# Editing a minibinder against a Pseudomonas DUF3077 protein

The starting design is a minibinder of 75 residues in three helices, with no reliably predicted position on its target, a DUF3077 domain-containing protein from Pseudomonas. All structures and outcomes here come from a structure prediction model rather than from measurement, and real binding may differ.

Target sequence: MSDVFSLNGISLPDLIRTNMANHLACLGRVADLPALDLAQERAEGFVEGVQAARALTPATIEALFIAVDVAATMRREELMP

Starting design: QTEEEDERIEAEGLFKRILTKFKTLKQEPSEREVANLTEHMNQYLTKYGRLNPEHYEEVKEIKEKTAEIEAKLAA

Computed backbone of the complex, before any changes:
Amino acid sequence: MSDVFSLNGISLPDLIRTNMANHLACLGRVADLPALDLAQERAEGFVEGVQAARALTPATIEALFIAVDVAATMRREELMP
Amino acid sequence: QTEEEDERIEAEGLFKRILTKFKTLKQEPSEREVANLTEHMNQYLTKYGRLNPEHYEEVKEIKEKTAEIEAKLAA
Repeated sequence: MSDVFSLNGISLPDLIRTNMANHLACLGRVADLPALDLAQERAEGFVEGVQAARALTPATIEALFIAVDVAATMRREELMP
Repeated sequence: QTEEEDERIEAEGLFKRILTKFKTLKQEPSEREVANLTEHMNQYLTKYGRLNPEHYEEVKEIKEKTAEIEAKLAA
């Protein structure tokens, strides 16, 4: 939980799960706010691509967007004073 | 669950992300984040704007305010 945000409770195909885990881990480890913004854009771009491919339900897609937002928000707070 | 309900879920998710991105943009303006937010707003207005007239108007207002931020950054 503290270093990588979990995808627990979200049913995902293996390749999507692996890519999502990598994005979430990156968000948790970026060193500054510009790097965080870039990592968030990349993570959101990945979820948008999966959404466009219609590979997952809208509810699952929303859960992925929420996971990205939560991870990014938490890291942003850690990088602020 | 119908296709219309699925579309509404998608629209509400995008709307919430637009609001969050706009709040962040006001605190930390940047040209890259303006472009990113503008793309999201255009997507919302084009694909989902018919679903909620109040949200449609709110996104239009945010788009105008975002353009003002962009103009100040370009100056």

Each design edits the best binder so far, called the baseline, and is compared with it.

## Glu28→Asn

Binder Glu28 lies in the loop after helix 1 and has no assignable contacts while the binder's position is unsettled. With Asn there, the design ranks about the same. Removing this negative charge leaves the placement uncertain, and the baseline stands.

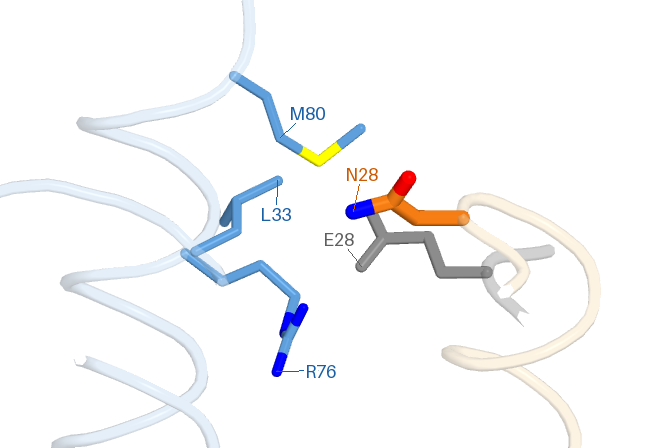
Glu28→Asn, with the old side chain in gray, the new one in orange, and target Leu33, Arg76 and Met80 in blue. Only one of the repeated predictions is pictured each time, with dashes for its possible hydrogen bonds; the text follows the consensus of the predictions, so the two can differ.

## Glu10→Ile and Arg17→Glu

These edits make binder Glu10 hydrophobic and reverse the charge of Arg17, both helix 1 residues without defined partners. The design ranks worse and is dropped. It also fails to dock convincingly, so contacts cannot explain the loss.

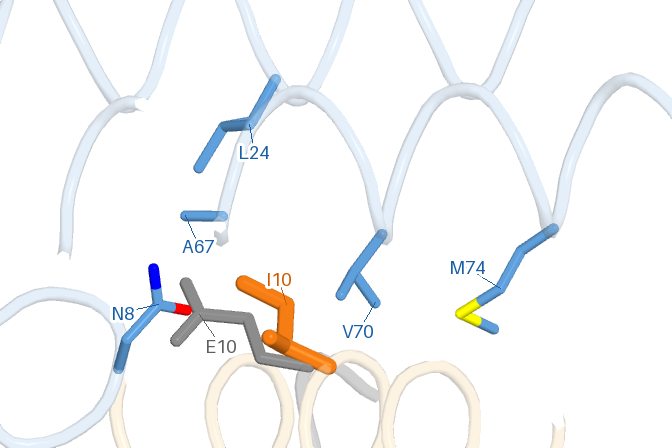
Glu10→Ile, with the old binder laid onto the new pose, alongside target Asn8, Leu24, Ala67, Val70 and Met74.

## Lys16→Arg

Binder Lys16, on helix 1 and likewise without defined partners, becomes Arg. Predicted binding is stronger, and this design becomes the baseline.

The binder now takes a definite position, with Arg16 forming salt bridges to target Glu62 and Asp69. Since the charge is unchanged, the likely advantage is geometry: arginine's broad guanidinium group donates hydrogen bonds in several directions and can link acids that lie about two helical turns apart.

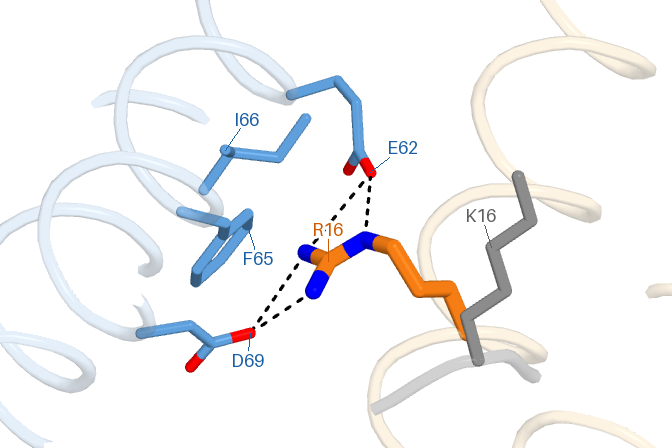
Lys16→Arg with target Glu62, Phe65, Ile66 and Asp69.

## Gly13→Lys

Binder Gly13, on helix 1, just grazes target Glu62. Replacing it with Lys brings a large predicted loss, so Gly stays. The binder no longer has a dependable placement. Although a positive charge near an acid looks attractive, the helices probably approach too closely here to admit a long side chain.

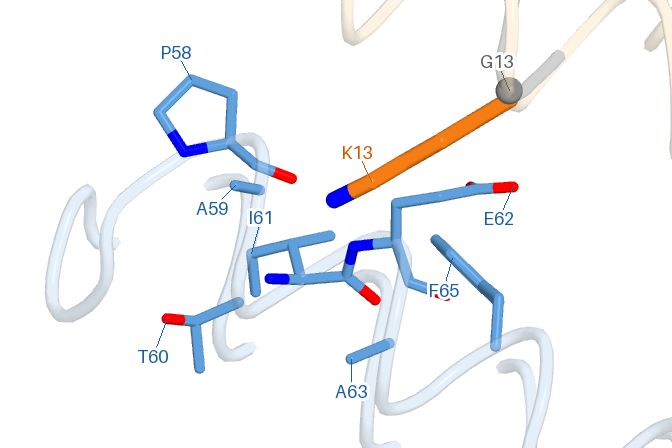
Gly13→Lys laid onto the baseline's pose, with target residues including Pro58, Ile61, Glu62 and Phe65.

## Glu33→Ser

On helix 2, binder Glu33 sits close to the like charges of target Asp37 and Glu41. With Ser in its place the design ranks far better, and the edit is carried forward.

Ser33 makes only glancing contact with target Asp37, so the gain most likely comes from relieving repulsion. Elsewhere, binder Arg17 shifts its salt bridge from target Glu48 to Glu62.

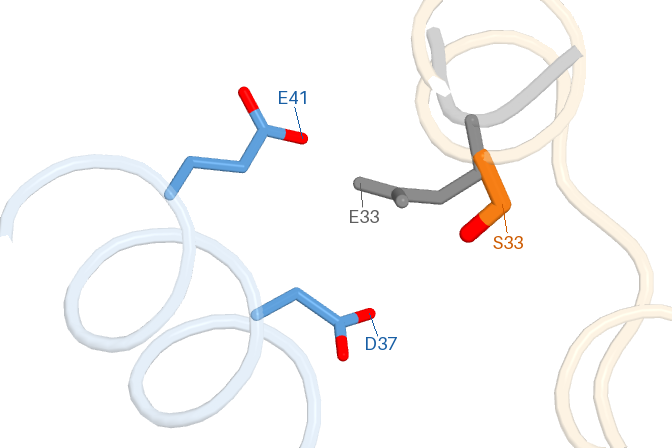
Glu33→Ser with target Asp37 and Glu41.

## Ile9→Met and Arg32→Lys

Binder Ile9, on helix 1, rests against target Pro58, while binder Arg32, on helix 2, lies against target Glu41 and forms a salt bridge with it. Changing them to Met and Lys makes predicted binding much weaker, and neither edit is kept.

Met9 contacts target Pro58 and Ala59, and binder Glu28 now meets target Met80, but Lys32 has no lasting partner. The lost bridge to Glu41 is a plausible cause, though the edits are not tested separately.

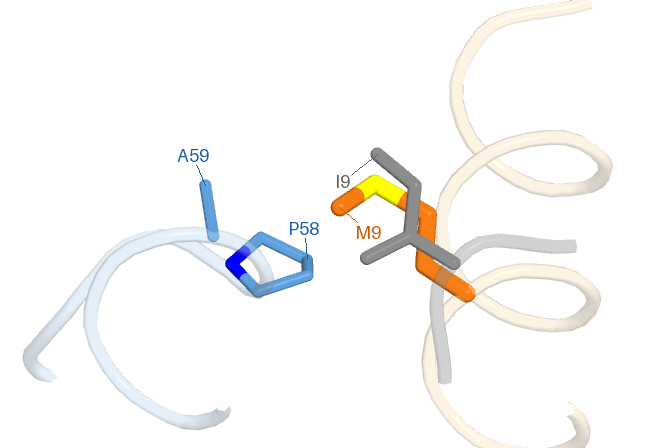
Ile9→Met with target Pro58 and Ala59.

## Ala74→Leu

Binder Ala74, on helix 3, makes no consistent contact with the target. Leu leaves the ranking essentially unchanged and is not adopted. It finds no partner either, which suggests that added hydrophobic bulk has nothing to act on this far from the interface.

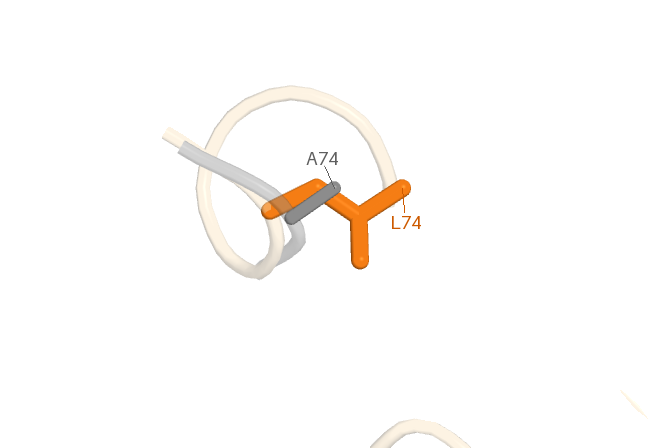
Ala74→Leu, with no target residue near enough to be drawn.

## Arg17→Tyr

Binder Arg17 forms a salt bridge with target Glu62 and leans on target Phe65. The Tyr design ranks far worse, so Arg remains. The model can no longer place the binder with confidence. An aromatic ring might suit Phe65, but it cannot supply the positive charge that the surrounding acids appear to need.

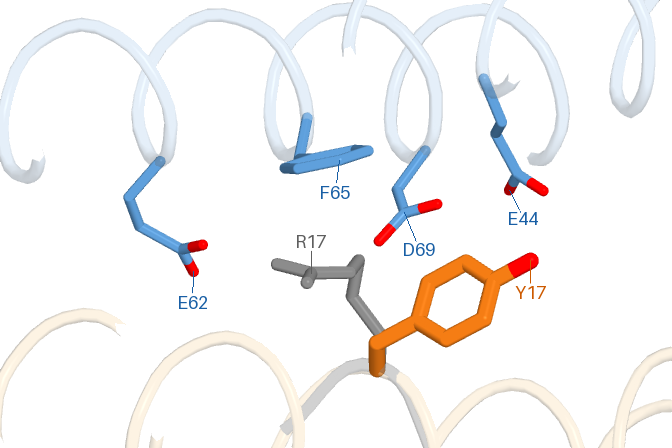
Arg17→Tyr laid onto the baseline's pose, with target Glu44, Glu62, Phe65 and Asp69.

## Glu28→Asn and His40→Leu

In the current baseline, binder Glu28 forms a salt bridge with target Arg76, and binder His40, on helix 2, brushes target Glu48. Editing them to Asn and Leu gives a predicted gain, and both edits enter the baseline.

Asn28 hydrogen-bonds to Arg76, Leu40 still only skims Glu48, and binder Arg17 moves its bridge from target Glu62 back to Glu48. Shedding a negative charge may help against this acidic surface, but the contacts offer no clear explanation. Glu28→Asn alone made no difference earlier, but that binder had no settled position, so the credit cannot simply pass to Leu40.

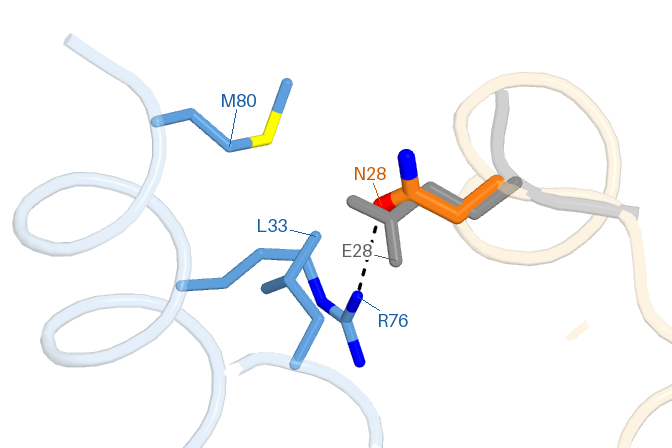
Glu28→Asn with target Leu33, Arg76 and Met80.

## Arg17→Ile and Lys21→Ile

Binder Arg17 now pairs with target Glu48 and rests on Phe65. A turn along helix 1, binder Lys21 pairs with target Glu44. Turning both into Ile weakens predicted binding sharply, and the baseline is retained.

No reliable binding position survives. Isoleucine can form none of these salt bridges and would present a hydrophobic surface to charged residues, which probably accounts for the loss, although each edit's share is unknown.

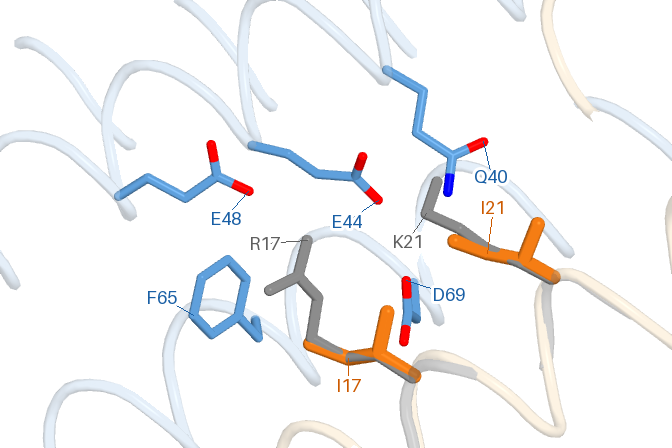
Arg17→Ile and Lys21→Ile laid onto the baseline's pose, with target Gln40, Glu44, Glu48, Phe65 and Asp69.

## Gln1→Asn and Thr20→Ser

Gln1, at the binder's N terminus, has no regular partner, and binder Thr20, on helix 1, lightly touches target Asp69. With Asn and Ser in these places, the design ranks better and takes over as the baseline.

Asn1 remains unengaged, whereas Ser20 hydrogen-bonds to Asp69. Without threonine's methyl group, the hydroxyl may turn more freely toward the acid. That is a plausible explanation, but neither edit is tested alone.

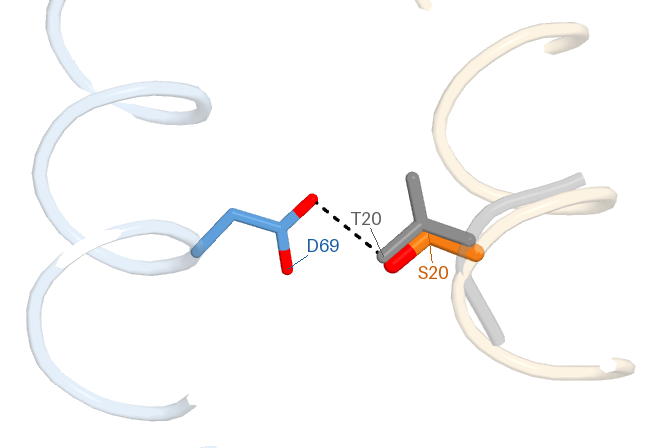
Thr20→Ser with target Asp69.

## Arg17→Lys and Arg32→Lys

Binder Arg17 at this stage bridges target Glu44 and Glu48 while lying on Phe65, and binder Arg32 holds target Glu41. Both become Lys. The result is a large predicted loss, and the arginines stay.

The binder adopts a different pose. Lys17 still reaches Glu44, Glu48 and Phe65, but Lys32 leaves Glu41 for target Asp37 and presses against the like charge of target Arg76. Both designs containing Arg32→Lys lose the Glu41 bridge and rank far worse. This points toward a need for arginine at position 32, although each carries a second edit.

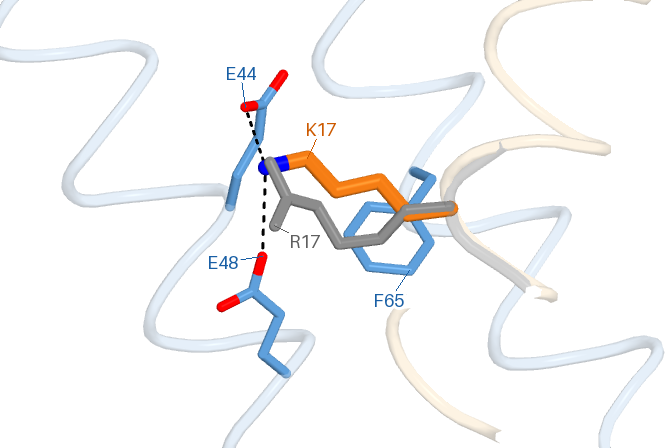
Arg17→Lys, with the old binder laid onto the new pose, alongside target Glu44, Glu48 and Phe65.

## Lys21→Arg

Binder Lys21 forms a salt bridge with target Glu44. With Arg substituted, predicted binding is weaker, and Lys is kept.

Arg21 preserves the bridge, and binder Asn36 even gains a hydrogen bond to target Glu41, so the contacts do not explain the result. The benefit of this same exchange at position 16 does not carry over.

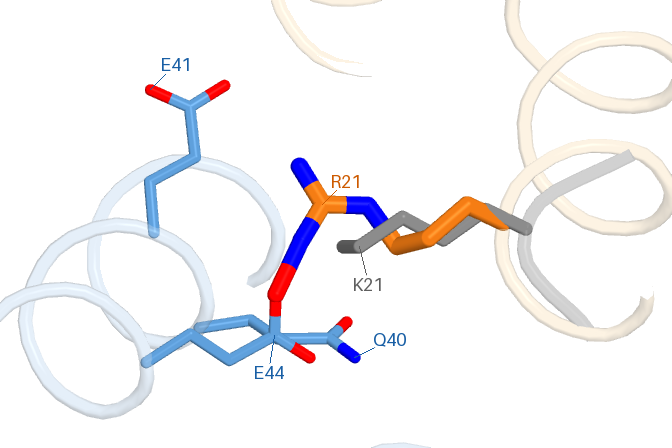
Lys21→Arg with target Gln40, Glu41 and Glu44.

## Asp6→Phe and Glu10→Phe

Binder Asp6 and Glu10, early in helix 1, both sit against target Pro58. A design with Phe at each ranks far worse and is set aside.

Its position on the target becomes uncertain. Aromatic rings often stack well on proline, but these may be too bulky for the space, or the lost acids may have helped stabilize the binder's helix.

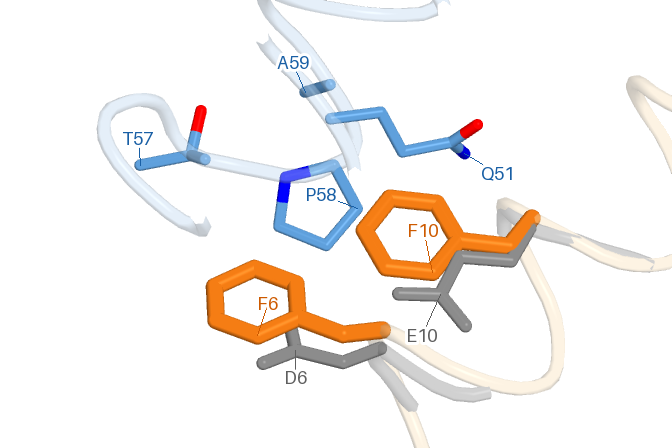
Asp6→Phe and Glu10→Phe laid onto the baseline's pose, with target Gln51, Thr57, Pro58 and Ala59.

## Lys21→Gln and Gln27→Asn

Binder Lys21 pairs with target Glu44, while binder Gln27, at the end of helix 1, only just reaches target Arg76. Changing them to Gln and Asn produces a large predicted loss, leaving the baseline as it is.

The binder again lacks a trustworthy placement. Neutral Gln cannot replace the salt bridge to Glu44, which seems the likelier cause, but a contribution from Asn27 cannot be excluded.

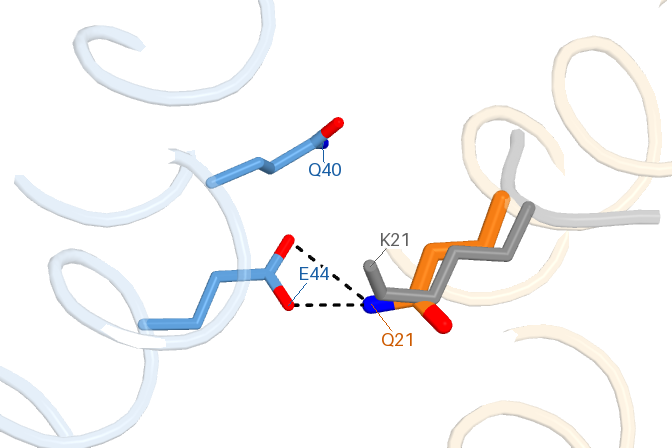
Lys21→Gln with target Gln40 and Glu44.

## Asn28→Trp

In this baseline, binder Asn28 makes only faint contact with target Leu33, Asp37 and Arg76. Trp at this loop position ranks worse and is not kept.

The new ring lies against target Arg76 and Met80, so the added contact brings no predicted benefit. The reason is not evident, though fitting so large a group might strain the loop.

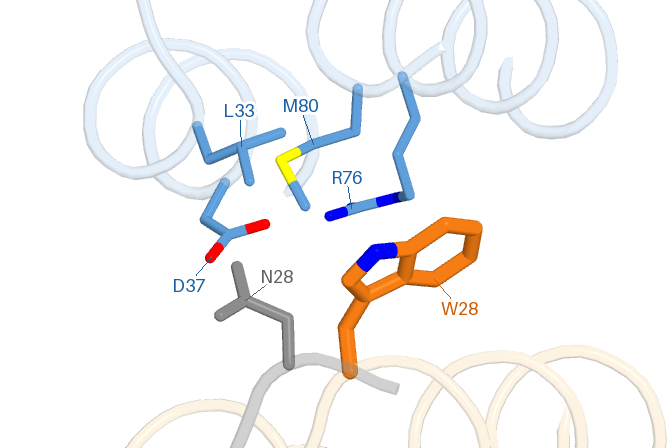
Asn28→Trp with target Leu33, Asp37, Arg76 and Met80.

## Asn36→Gly

Binder Asn36, on helix 2, nestles against target Glu41. Predicted binding weakens when it becomes Gly, so Asn stays. Gly36 makes no sustained contact with the target. The lost packing probably matters, and glycine's flexibility may also loosen the helix that carries binder Arg32.

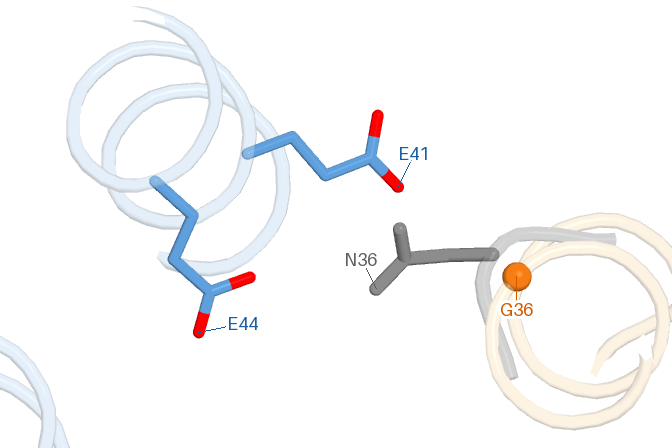
Asn36→Gly with target Glu41 and Glu44.

## The final design

The best design overall is the baseline established by Gln1→Asn and Thr20→Ser, which also carries Lys16→Arg, Glu28→Asn, Glu33→Ser and His40→Leu. It ranks far better than the start, and its interface is predicted with confidence.

Final design: NTEEEDERIEAEGLFRRILSKFKTLKQNPSERSVANLTELMNQYLTKYGRLNPEHYEEVKEIKEKTAEIEAKLAA

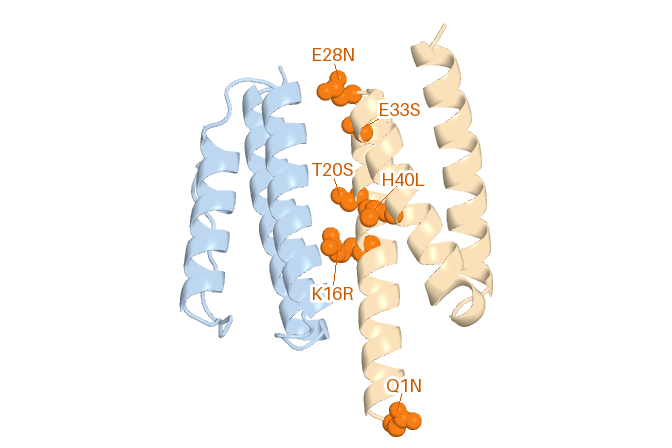
The whole final complex, with the target in pale blue, the binder in pale orange and the side chains that differ from the start as orange spheres.

## What this target wants from a binder

The predictions favor a binder that lays positive side chains along the target's acidic helices. Binder helix 1 carries most of the interface. Its Arg16 bridges target Glu62 and Asp69 and rests on Ile66, its Arg17 bridges target Glu44 and Glu48 while covering Phe65, and its Lys21 pairs with target Glu44. From helix 2, binder Arg32 and Asn36 engage target Glu41. The choice of basic residue depends on the site: Arg is preferred at 16 and Lys at 21. Every design that replaces Arg17 or Arg32 ranks lower, although only Arg17→Tyr is tested alone.

Around these charges, the predictions favor small side chains on the binder: Gly at 13, where space seems tight, neutral Ser at 33, facing target Asp37 and Glu41, and, less certainly, Ser at 20 for its hydrogen bond to target Asp69. Binder Asp6, Ile9 and Glu10 supply the packing around target Pro58, and no design that alters them improves the ranking.

On the same computed evidence, the things to avoid are an acid at binder position 33, loss of positive charge at 17 or 21, a long side chain at 13 and glycine at 36. Aromatic bulk is also disfavored where it is tried at the edges of the interface, as Trp at 28 or as Phe at both 6 and 10.